# A nanobody against a 2Fe-2S ferredoxin-type domain

The site on this target, a 2Fe-2S ferredoxin-type domain-containing protein from Actinomycetes, poses a problem of mixed chemistry. Arginines and an aspartate lie among alanines, valines and prolines. A binder has to cover these small nonpolar groups without stranding a charge or a backbone polar group away from water.

Target sequence: MPRFRLRRPEPAPAASSEGRFEVELRRSGRTVAVPPGVTVLDAIRARGVEIESMCRSGICGSCQTRVLAGRVEHRDGFLTEEERERFMTPCVSRAPAGERIVLDL

Starting nanobody: QVQLVESGGGLVQAGGSLRLSCAASGSIADFDFMGWYRQAPGKQRELVAAILSNGSTIYADSVKGRFTLSRDNAKNTVYLQMNSLKPEDTAVYYCNVDLDEDYWGQGTQVTVSS

Here is the predicted structure of the unmutated complex.
């Protein structure tokens, strides 16, 4: 079918789908940077904060952590929509580039 | 303020080795992240290797067993030893250090010929 419309082709994102953001750890009083390619779980553990994680794939919920503020990009296969209003899985989920999220840790 | 200068790139045959260096002009004593990213033409920048604040290391699956990240605090320098190089390792390699701000080098080209 010939297409003569002025619509743009579907974008192939030239921009990274993943970027650096920050995680504030409310009880520890520390803010940790999470660069692209590094999980929230690994970044947090590197600063000495314990988080349980069994599967590290987002399907078991063991890393489930309460979110006090900020926008989360959920990538897990465990939390319900209601749970995602207050929790995230640091092993797989992230935040938008430049965001600061606050975790109850 | 920290400035980073990458060096050590070049042209090498498949199976060969290179060592990349990232020299910092300022103190990098307390960091969240130190590592290397790479970007091939037409591809997104990807993490290659990183050392975290507790000394643990992360490697991309595609480089595990072939690349080794190390640090020389006396020289304020991070190294990436790249062994068993493959043509798919061809890219511009960027050093990154995250302190309170995100610092990047200008990149160094690595070209692996078949």
């Amino acid at each position: 079918m010939p297409r003569f419309r002025l619509r743009r082709p579907e974008p192939a994102p030239a921009a990274s789908s993943e970027g650096r953001f920050e995680v504030e750890l409310r009880r520890s009083g520390r803010t940790v940077a999470v660069p692209p390619g590094v999980t929230v779980l690994d970044a947090i553990r590197a600063r000495g904060v314990e988080i349980e994680s069994m599967c590290r794939s987002g399907i078991c919920g063991s890393c489930q952590t309460r979110v006090l503020a900020g926008r989360v990009e959920h990538r897990d296969g465990f939390l319900t929509e209601e749970e995602r209003e207050r929790f995230m899985t640091p092993c797989v989920s992230r935040a938008p580039a430049g965001e600061r999220i606050v975790l109850d840790l | 303020q920290v400035q980073l200068v990458e060096s050590g790139g070049g042209l090498v045959q498949a199976g060969g080795s290179l060592r990349l260096s990232c020299a910092a002009s300022g103190s990098i004593a307390d960091f969240d992240f130190m590592g290397w990213y790479r970007q091939a033409p037409g591809k997104q920048r990807e993490l290659v290797a990183a050392i975290l604040s507790n000394g643990s290391t992360i490697y991309a699956d595609s480089v595990k067993g072939r690349f080794t990240l190390s640090r020389d605090n006396a020289k304020n320098t991070v190294y990436l030893q790249m062994n068993s190089l493959k043509p798919e390792d061809t890219a511009v390699y960027y050093c990154n250090v995250d302190l309170d701000e995100d610092y990047w080098g200008q990149g160094t080209q690595v070209t692996v010929s078949s």

All structures and outcomes here are computed, so every verdict on binding is a prediction rather than a measurement. Numbering runs sequentially along each chain, not by an antibody scheme. Mutated residues always belong to the nanobody, and the residues they touch belong to the target. Each trial is compared with the baseline, the best design up to that point.

## The loops facing the target's arginines

Trial 1 combines Asp32→Met in CDR1 with Ser53→Met in CDR2. Asp32 forms a salt bridge with target Arg47, while Ser53 lies against that arginine and hydrogen-bonds to the backbone of target Ala46. The variant ranks far worse and cannot be placed reliably on the target. Methionine supplies neither a negative charge nor a hydroxyl, so either lost polar contact could be responsible.

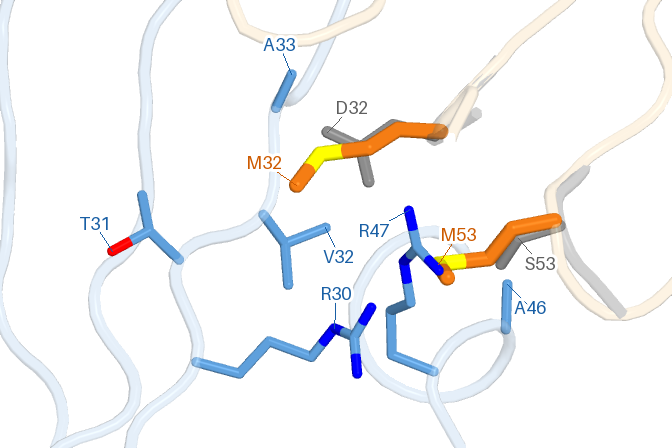
Asp32→Met and Ser53→Met near target Ala46 and Arg47, overlaid on the earlier pose, with old side chains gray, new ones orange and target residues blue. The close-ups each come from a single predicted structure, whose polar contacts are dashed; a bond that most other predictions lack is treated as absent in the text.

Trial 2 makes Asp30→Leu and Asp32→Asn. Asp30 only grazes target Arg47, the salt-bridge partner of Asp32. Predicted affinity is lower, and no dependable binding geometry emerges. Asparagine keeps roughly the shape of aspartate without its charge, so the pair of mutations may leave CDR1 too little attraction for the arginine.

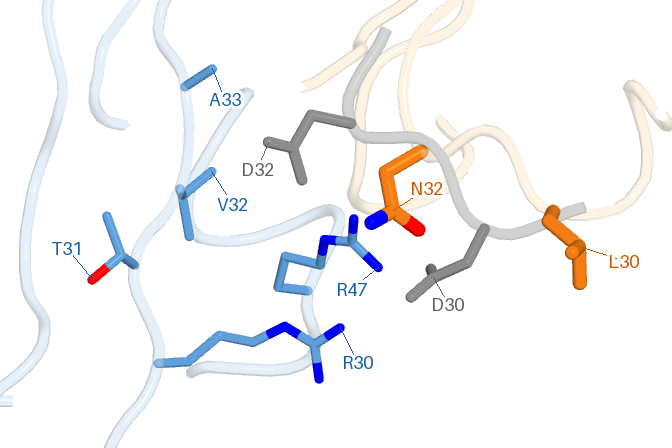
Asp30→Leu and Asp32→Asn near target Arg30 and Arg47, overlaid on the earlier pose.

Trial 3 pairs Ile58→Leu in CDR2 with Asp102→Val in CDR3. Ile58 rests against target Val38 and Asp42, and Asp102 against target Arg20. The result is a much poorer predicted binder with an uncertain position. Leucine branches differently from isoleucine and valine removes a charge beside an arginine, and either could matter.

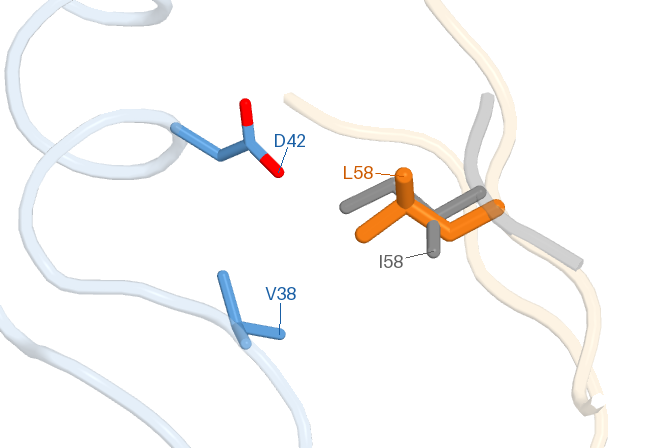
Ile58→Leu with target Val38 and Asp42.

Trial 4 brings Phe33→Ile and Asp102→Gln. The CDR1 ring of Phe33 covers target Pro35 and Val38, and Asp102 adjoins target Arg20. This design underperforms badly in silico, with no trustworthy model of the complex. Isoleucine is hydrophobic but lacks the broad, flat face that may suit a proline, though the lost charge at 102 is also a candidate.

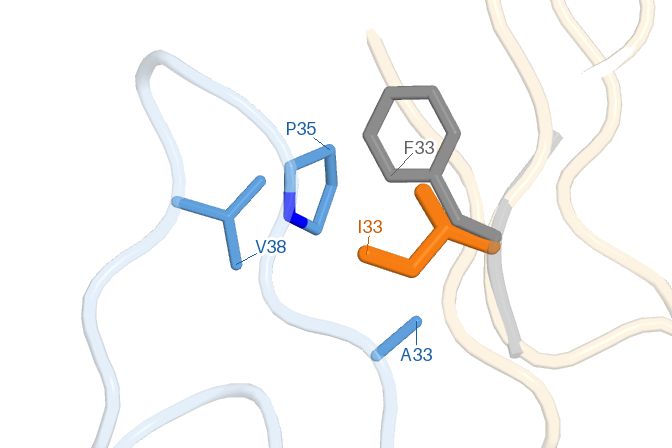
Phe33→Ile near target Ala33, Pro35 and Val38, overlaid on the earlier pose.

Trial 5 spans all three CDRs with Asp30→Gly, Leu52→Asn and Asp98→Ser. Asp30 brushes target Arg47, Leu52 lies over target Asp42 and Ala46, and Asp98 is salt-bridged to target Arg20. The modelled interaction gets much weaker, and the orientation is unresolved. Nonpolar cover on the target's helix disappears along with two acids, so the cause cannot be narrowed down.

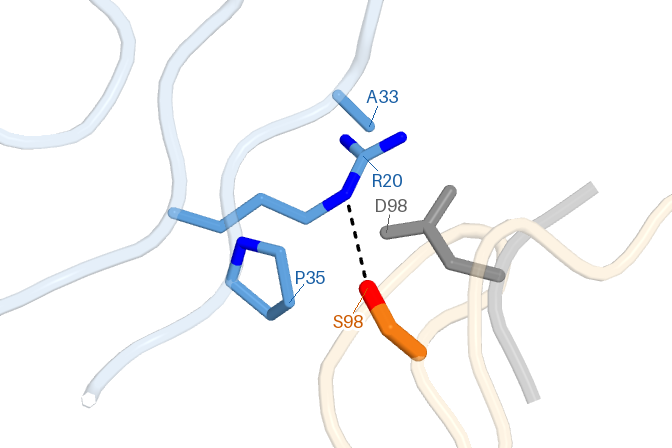
Asp98→Ser with target Arg20, Ala33 and Pro35.

In trial 6, Asp98→Leu and Asp102→Lys replace both neighbours of target Arg20, the first salt-bridged to it and the second lying alongside. The design ranks far worse and finds no convincing placement. Removing both acids and adding a lysine plausibly turns local attraction into repulsion.

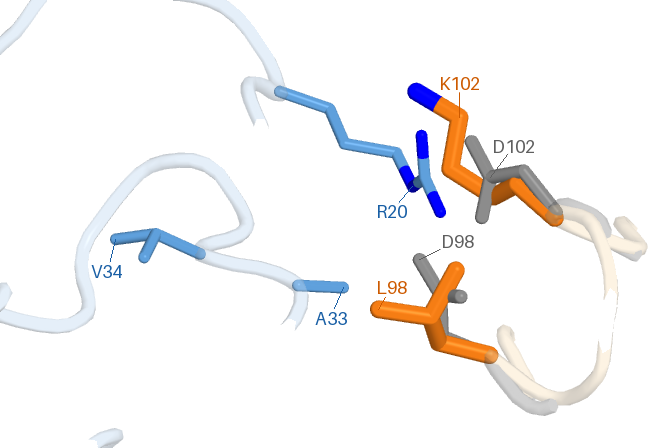
Asp98→Leu and Asp102→Lys near target Arg20 and Ala33, overlaid on the earlier pose.

## CDR1 and CDR3 around the target's strand and proline loop

Trial 7 tests Asp32→Glu, at the salt bridge to target Arg47, and Phe33→Met, at the contact with target Pro35 and Val38. Predicted affinity is far lower, and the arrangement of the complex is in doubt. Both mutations keep the general chemistry but give a more flexible side chain, which suggests that reach or shape matters at one or both positions.

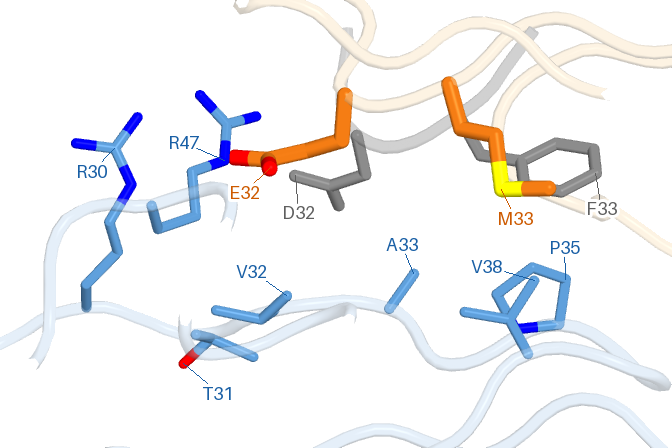
Asp32→Glu and Phe33→Met near target Pro35, Val38 and Arg47, overlaid on the earlier pose.

Trial 8 introduces Phe33→Tyr, Asn54→Ser and Glu101→Pro. Phe33 covers target Pro35 and Val38, Asn54 touches target Ala46, and Glu101 has no lasting partner. The variant is a far poorer predicted binder and does not dock reliably. The tyrosine hydroxyl, the shorter residue at 54 and a proline that could reshape CDR3 are all possible causes.

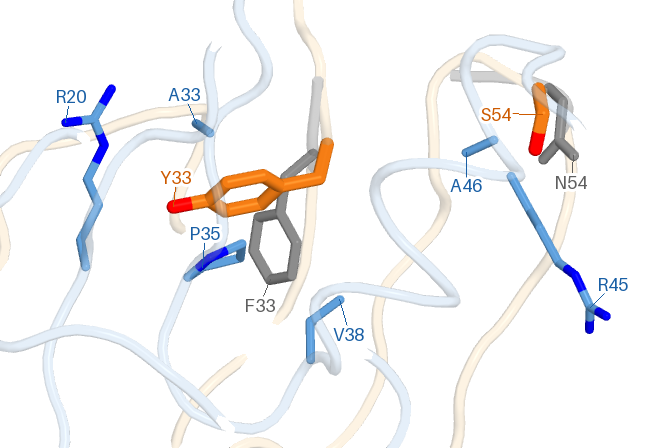
Phe33→Tyr and Asn54→Ser near target Pro35, Val38 and Ala46, overlaid on the earlier pose.

Trial 9 combines Phe33→Tyr with Asp98→Tyr and Leu99→Val. Phe33 sits on target Pro35 and Val38, Asp98 pairs with target Arg20, and Leu99 makes no regular contact. The design ranks better, and all three mutations enter the baseline.

The nanobody settles into a different position. Tyr33 keeps the old ring contacts, also touches target Ala33 and hydrogen-bonds to its backbone. Tyr98 lies against target Arg20 and Ala33, Asp102 takes over the salt bridge to Arg20, and Val99 stays clear of the target. The gain may come from adding contact while keeping the arginine paired. Tyr33 also appears in trial 8, so its effect cannot be read apart from the accompanying mutations.

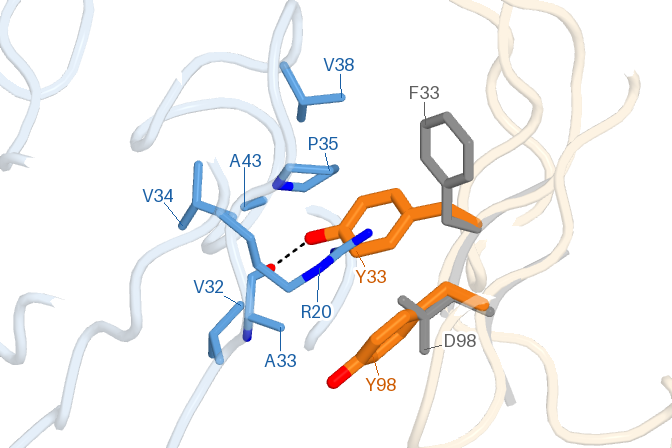
Phe33→Tyr and Asp98→Tyr with target Arg20, Ala33, Pro35 and Val38, the old binder laid onto the new pose.

Trial 10 makes Asn54→Asp, next to target Ala46, and Tyr98→Gln, next to target Arg20 and Ala33. The modelled interaction gets much weaker. Asp54 still meets Ala46, but Gln98 reaches only Ala33, and as the nanobody moves, Tyr33 loses its hydrogen bond and its contacts with target Ala33 and Val38. Glutamine offers the arginine neither a ring nor a charge, while an acid at 54 may be costly to shield from water.

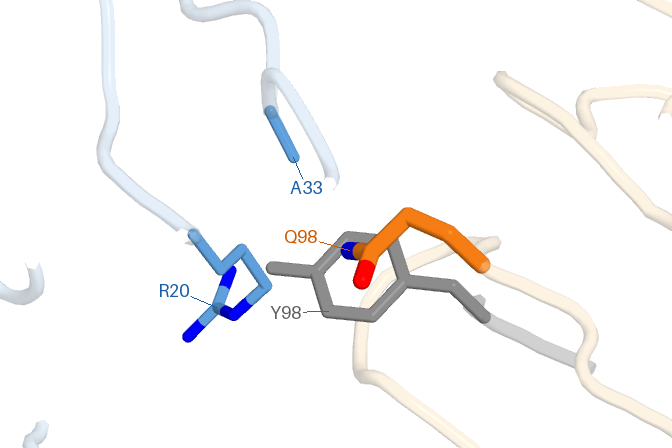
Tyr98→Gln with target Arg20 and Ala33.

Trial 11 applies Tyr33→Asn, Tyr98→Arg and Asp102→Asn. Tyr33 spans target Ala33, Pro35 and Val38, Tyr98 touches target Arg20 and Ala33, and Asp102 is salt-bridged to Arg20. In silico the variant underperforms by a wide margin, leaving no credible bound arrangement. Both rings are gone and a positive charge is added near an arginine that has lost its partner, all plausible costs.

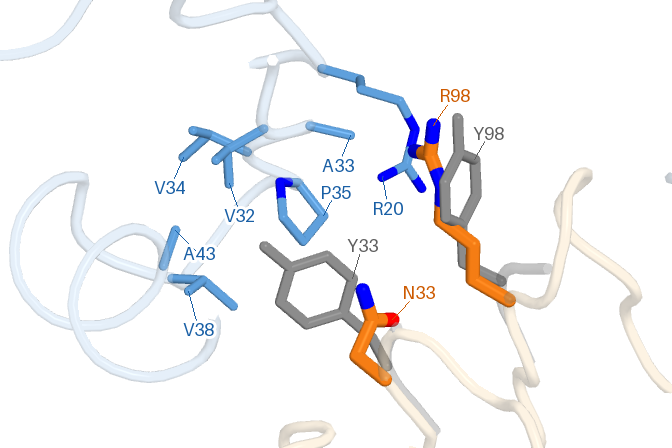
Tyr33→Asn and Tyr98→Arg near target Arg20, Ala33 and Pro35, overlaid on the earlier pose.

## CDR2 along the target's helix

Trial 12 joins Asn54→Asp, Ser56→Gly and Tyr98→Asp. Asn54 touches target Ala46, Ser56 has no consistent contact, and Tyr98 lies against target Arg20 and Ala33. Predicted affinity is lower.

In the altered orientation, Asp98 takes the Arg20 salt bridge from Asp102, Asp54 stays by Ala46 and Gly56 has no partner. Nanobody Gln44 gains a hydrogen bond to the backbone of target Ser17, and Ile58 meets target Asp42. These gains apparently fail to offset other costs, which may include Tyr33 losing its hydrogen bond and its contact with target Val38.

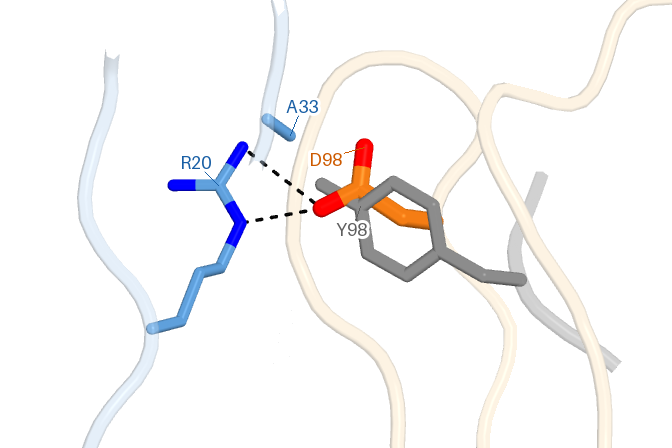
Tyr98→Asp with target Arg20 and Ala33.

Trial 13 pairs Ser56→Leu, at a position without a regular partner, with Tyr98→Asp, which removes the ring from target Arg20 and Ala33. This design outperforms the baseline in silico and replaces it, keeping both mutations.

Leu56 reaches target Asp42, and Asp98 again takes the Arg20 salt bridge from Asp102. The nanobody repositions so that its Asp30 forms a salt bridge with target Arg47, and the backbones of its Asp30 and Phe31 hydrogen-bond to that arginine. Tyr33 suffers the same losses as in trial 12. Since both trials carry Asp98, the difference points to Leu56, the retained Asn54, or both, perhaps through a better seating of CDR1 around Arg47.

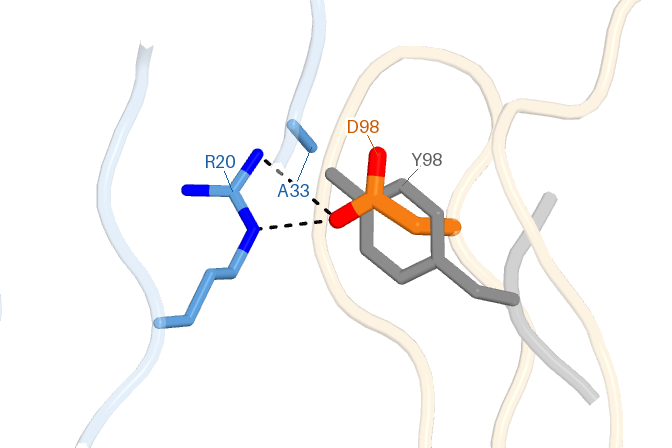
Tyr98→Asp beside target Arg20 and Ala33.

Trial 14 makes Asp32→Tyr and Leu56→Pro. Asp32 now touches target Val32 and Ala33, hydrogen-bonds to the Ala33 backbone and pairs with Arg47, while Leu56 contacts target Asp42. The variant ranks far worse. Tyr32 lies against Arg47 and hydrogen-bonds to it, but nanobody Asp30 and Phe31 lose their bonds to the arginine, and Pro56 hardly reaches Asp42. A bulky neutral ring probably disrupts the polar network, and the reduced contact at 56 may add to the loss.

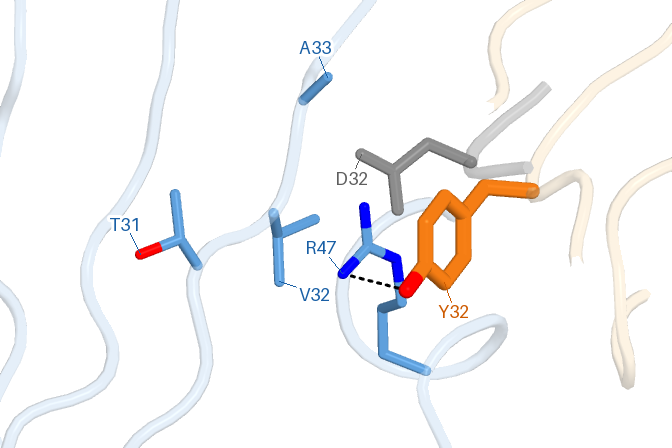
Asp32→Tyr with target Val32, Ala33 and Arg47.

Trial 15 combines Ser53→Met, Leu56→Tyr and Glu101→Gln. Ser53 hydrogen-bonds to the backbone of target Ala46, Leu56 touches target Asp42, and Glu101 skims target Arg20. The modelled interaction gets weaker. Tyr56 keeps the Asp42 contact and Gln101 has no partner. Met53 gives up the hydrogen bond and leans on target Arg47, which loses its bonds to the CDR1 backbone. The long methionine may disturb how that arginine sits, though its effect is not isolated.

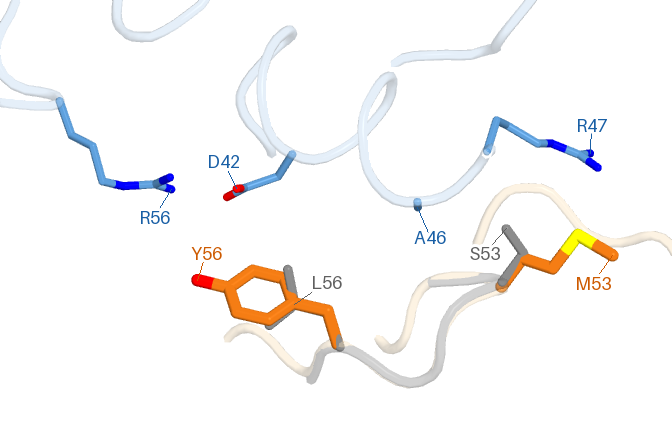
Ser53→Met and Leu56→Tyr with target Asp42, Ala46 and Arg47.

Trial 16 brings Ala29→Ser, at a CDR1 position that stays off the target, and Ser53→Pro, at the hydrogen bond to the backbone of target Ala46. The design is a better predicted binder and becomes the baseline with both mutations. Ser29 remains out of contact, while Pro53 nestles against target Ala46 and Arg47. The serine's hydrogen bond is evidently dispensable here. A compact ring may fit where methionine does not and may stiffen CDR2, although Ser29 could contribute indirectly.

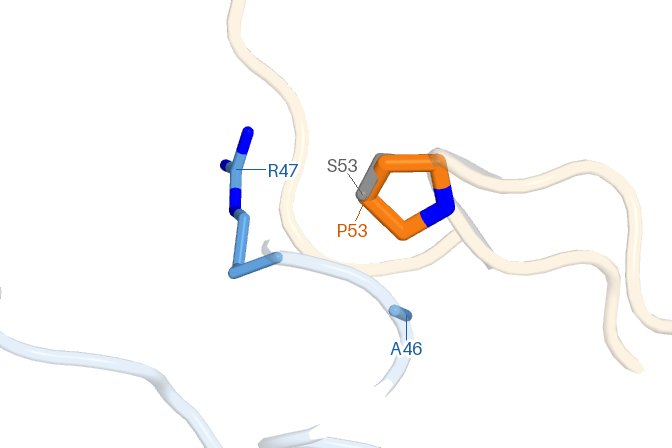
Ser53→Pro with target Ala46 and Arg47.

## Positions in and around the contact surface

Trial 17 makes Thr57→Ile and Asp100→Gly, neither of which replaces a residue in sustained contact with the target. Predicted affinity is much lower, and the nanobody's placement becomes uncertain. The contacts do not explain this result, though a change in loop conformation is possible.

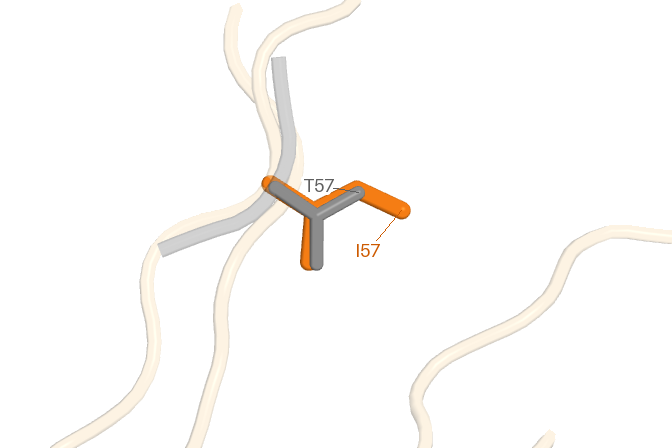
Thr57→Ile overlaid on the earlier pose, with no target residue near enough to draw.

Trial 18 tests Asp32→Asn and Asp102→Tyr. Asp32 links target Val32 and Ala33 with the Arg47 salt bridge, and Asp102 lies against target Arg20. The variant underperforms heavily in silico. In a displaced complex, Tyr102 still touches Arg20 and Asn32 still touches Ala33, but Asn32 loses the backbone hydrogen bond and offers Arg47 only a neutral one. This fits a preference for aspartate at 32, although charge is removed beside both arginines at once.

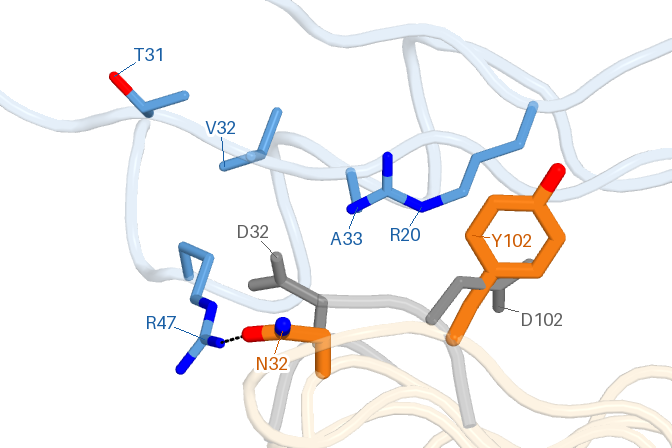
Asp32→Asn and Asp102→Tyr with target Arg20, Ala33 and Arg47.

Trial 19 combines Ser29→Ala, Asn54→Asp and Val99→Leu. Of the old residues only Asn54 regularly touches the target, at Ala46. The design ranks far worse. Asp54 keeps that contact and the other two positions stay clear. Nanobody Tyr33 gains a hydrogen bond to target Arg20, but Asp32 loses its contact with target Val32 and its bond to the Ala33 backbone. Asp54 is a suspect, as in trials 10 and 12, because the carbonyl-rich end of a helix tends to disfavor negative charge. It is never tested alone, however.

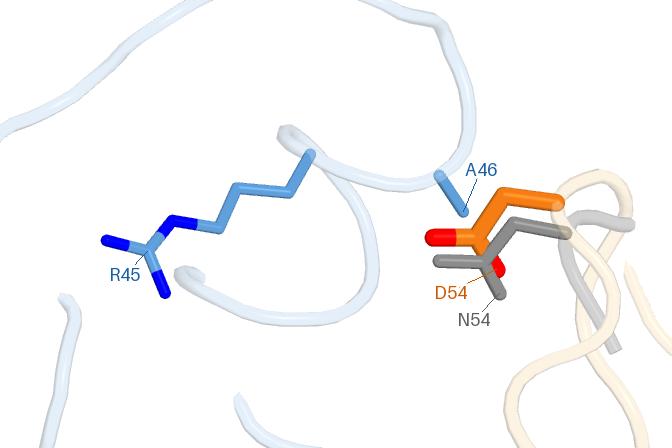
Asn54→Asp with target Arg45 and Ala46.

## The complex as a whole

The best design is the one from trial 16, which ranks far better than the start and has a confidently modelled interface. It carries Ala29→Ser, Phe33→Tyr, Ser53→Pro, Ser56→Leu and Leu99→Val, with position 98 back at its original aspartate.

Final nanobody: QVQLVESGGGLVQAGGSLRLSCAASGSISDFDYMGWYRQAPGKQRELVAAILPNGLTIYADSVKGRFTLSRDNAKNTVYLQMNSLKPEDTAVYYCNVDVDEDYWGQGTQVTVSS

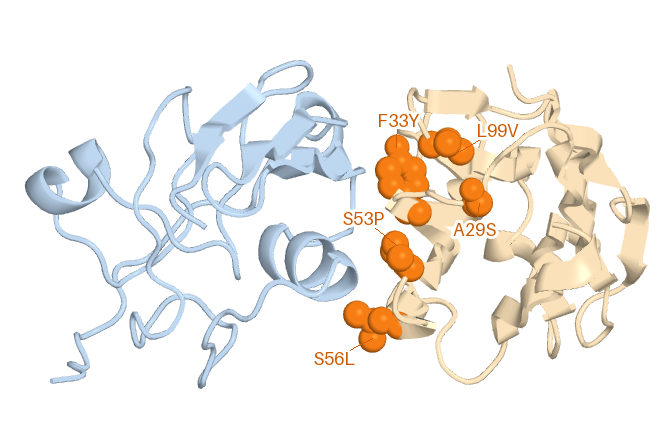
The final complex, with the target pale blue, the nanobody pale orange and side chains that differ from the start as orange spheres.

## What this target wants from a binder

Every trial changes several residues, so preferences at single positions are inferences. The predictions favor short acidic side chains in CDR1. Asp32 pairs with target Arg47 and hydrogen-bonds to the Ala33 backbone, Asp30 pairs with target Arg30 and Arg47, and the Phe31 backbone also holds Arg47. Target Arg20 seems to need an acidic partner in CDR3, either Asp98 with Asp102 alongside, or Asp102 when position 98 is tyrosine.

Between the arginines, the predictions favor close nonpolar contact. An aromatic ring at 33 covers target Pro35 and, as tyrosine, Ala33. In CDR2, Leu52, a compact Pro53, a neutral Asn54, Leu56 and Ile58 cover target Val38 and the helix from Asp42 to Arg47. Framework Tyr37, Gln44 and Leu47 meet target Pro36, Ala15 and Gly37 respectively, but are never varied.

The predictions argue against replacing Asp32, even with glutamate or asparagine, and against losing the ring at 33. They also disfavor methionine at 53, aspartate at 54, and removing acids or adding positive charge beside target Arg20. Even positions away from the target, such as nanobody Thr57 and Asp100, should not be assumed free to change.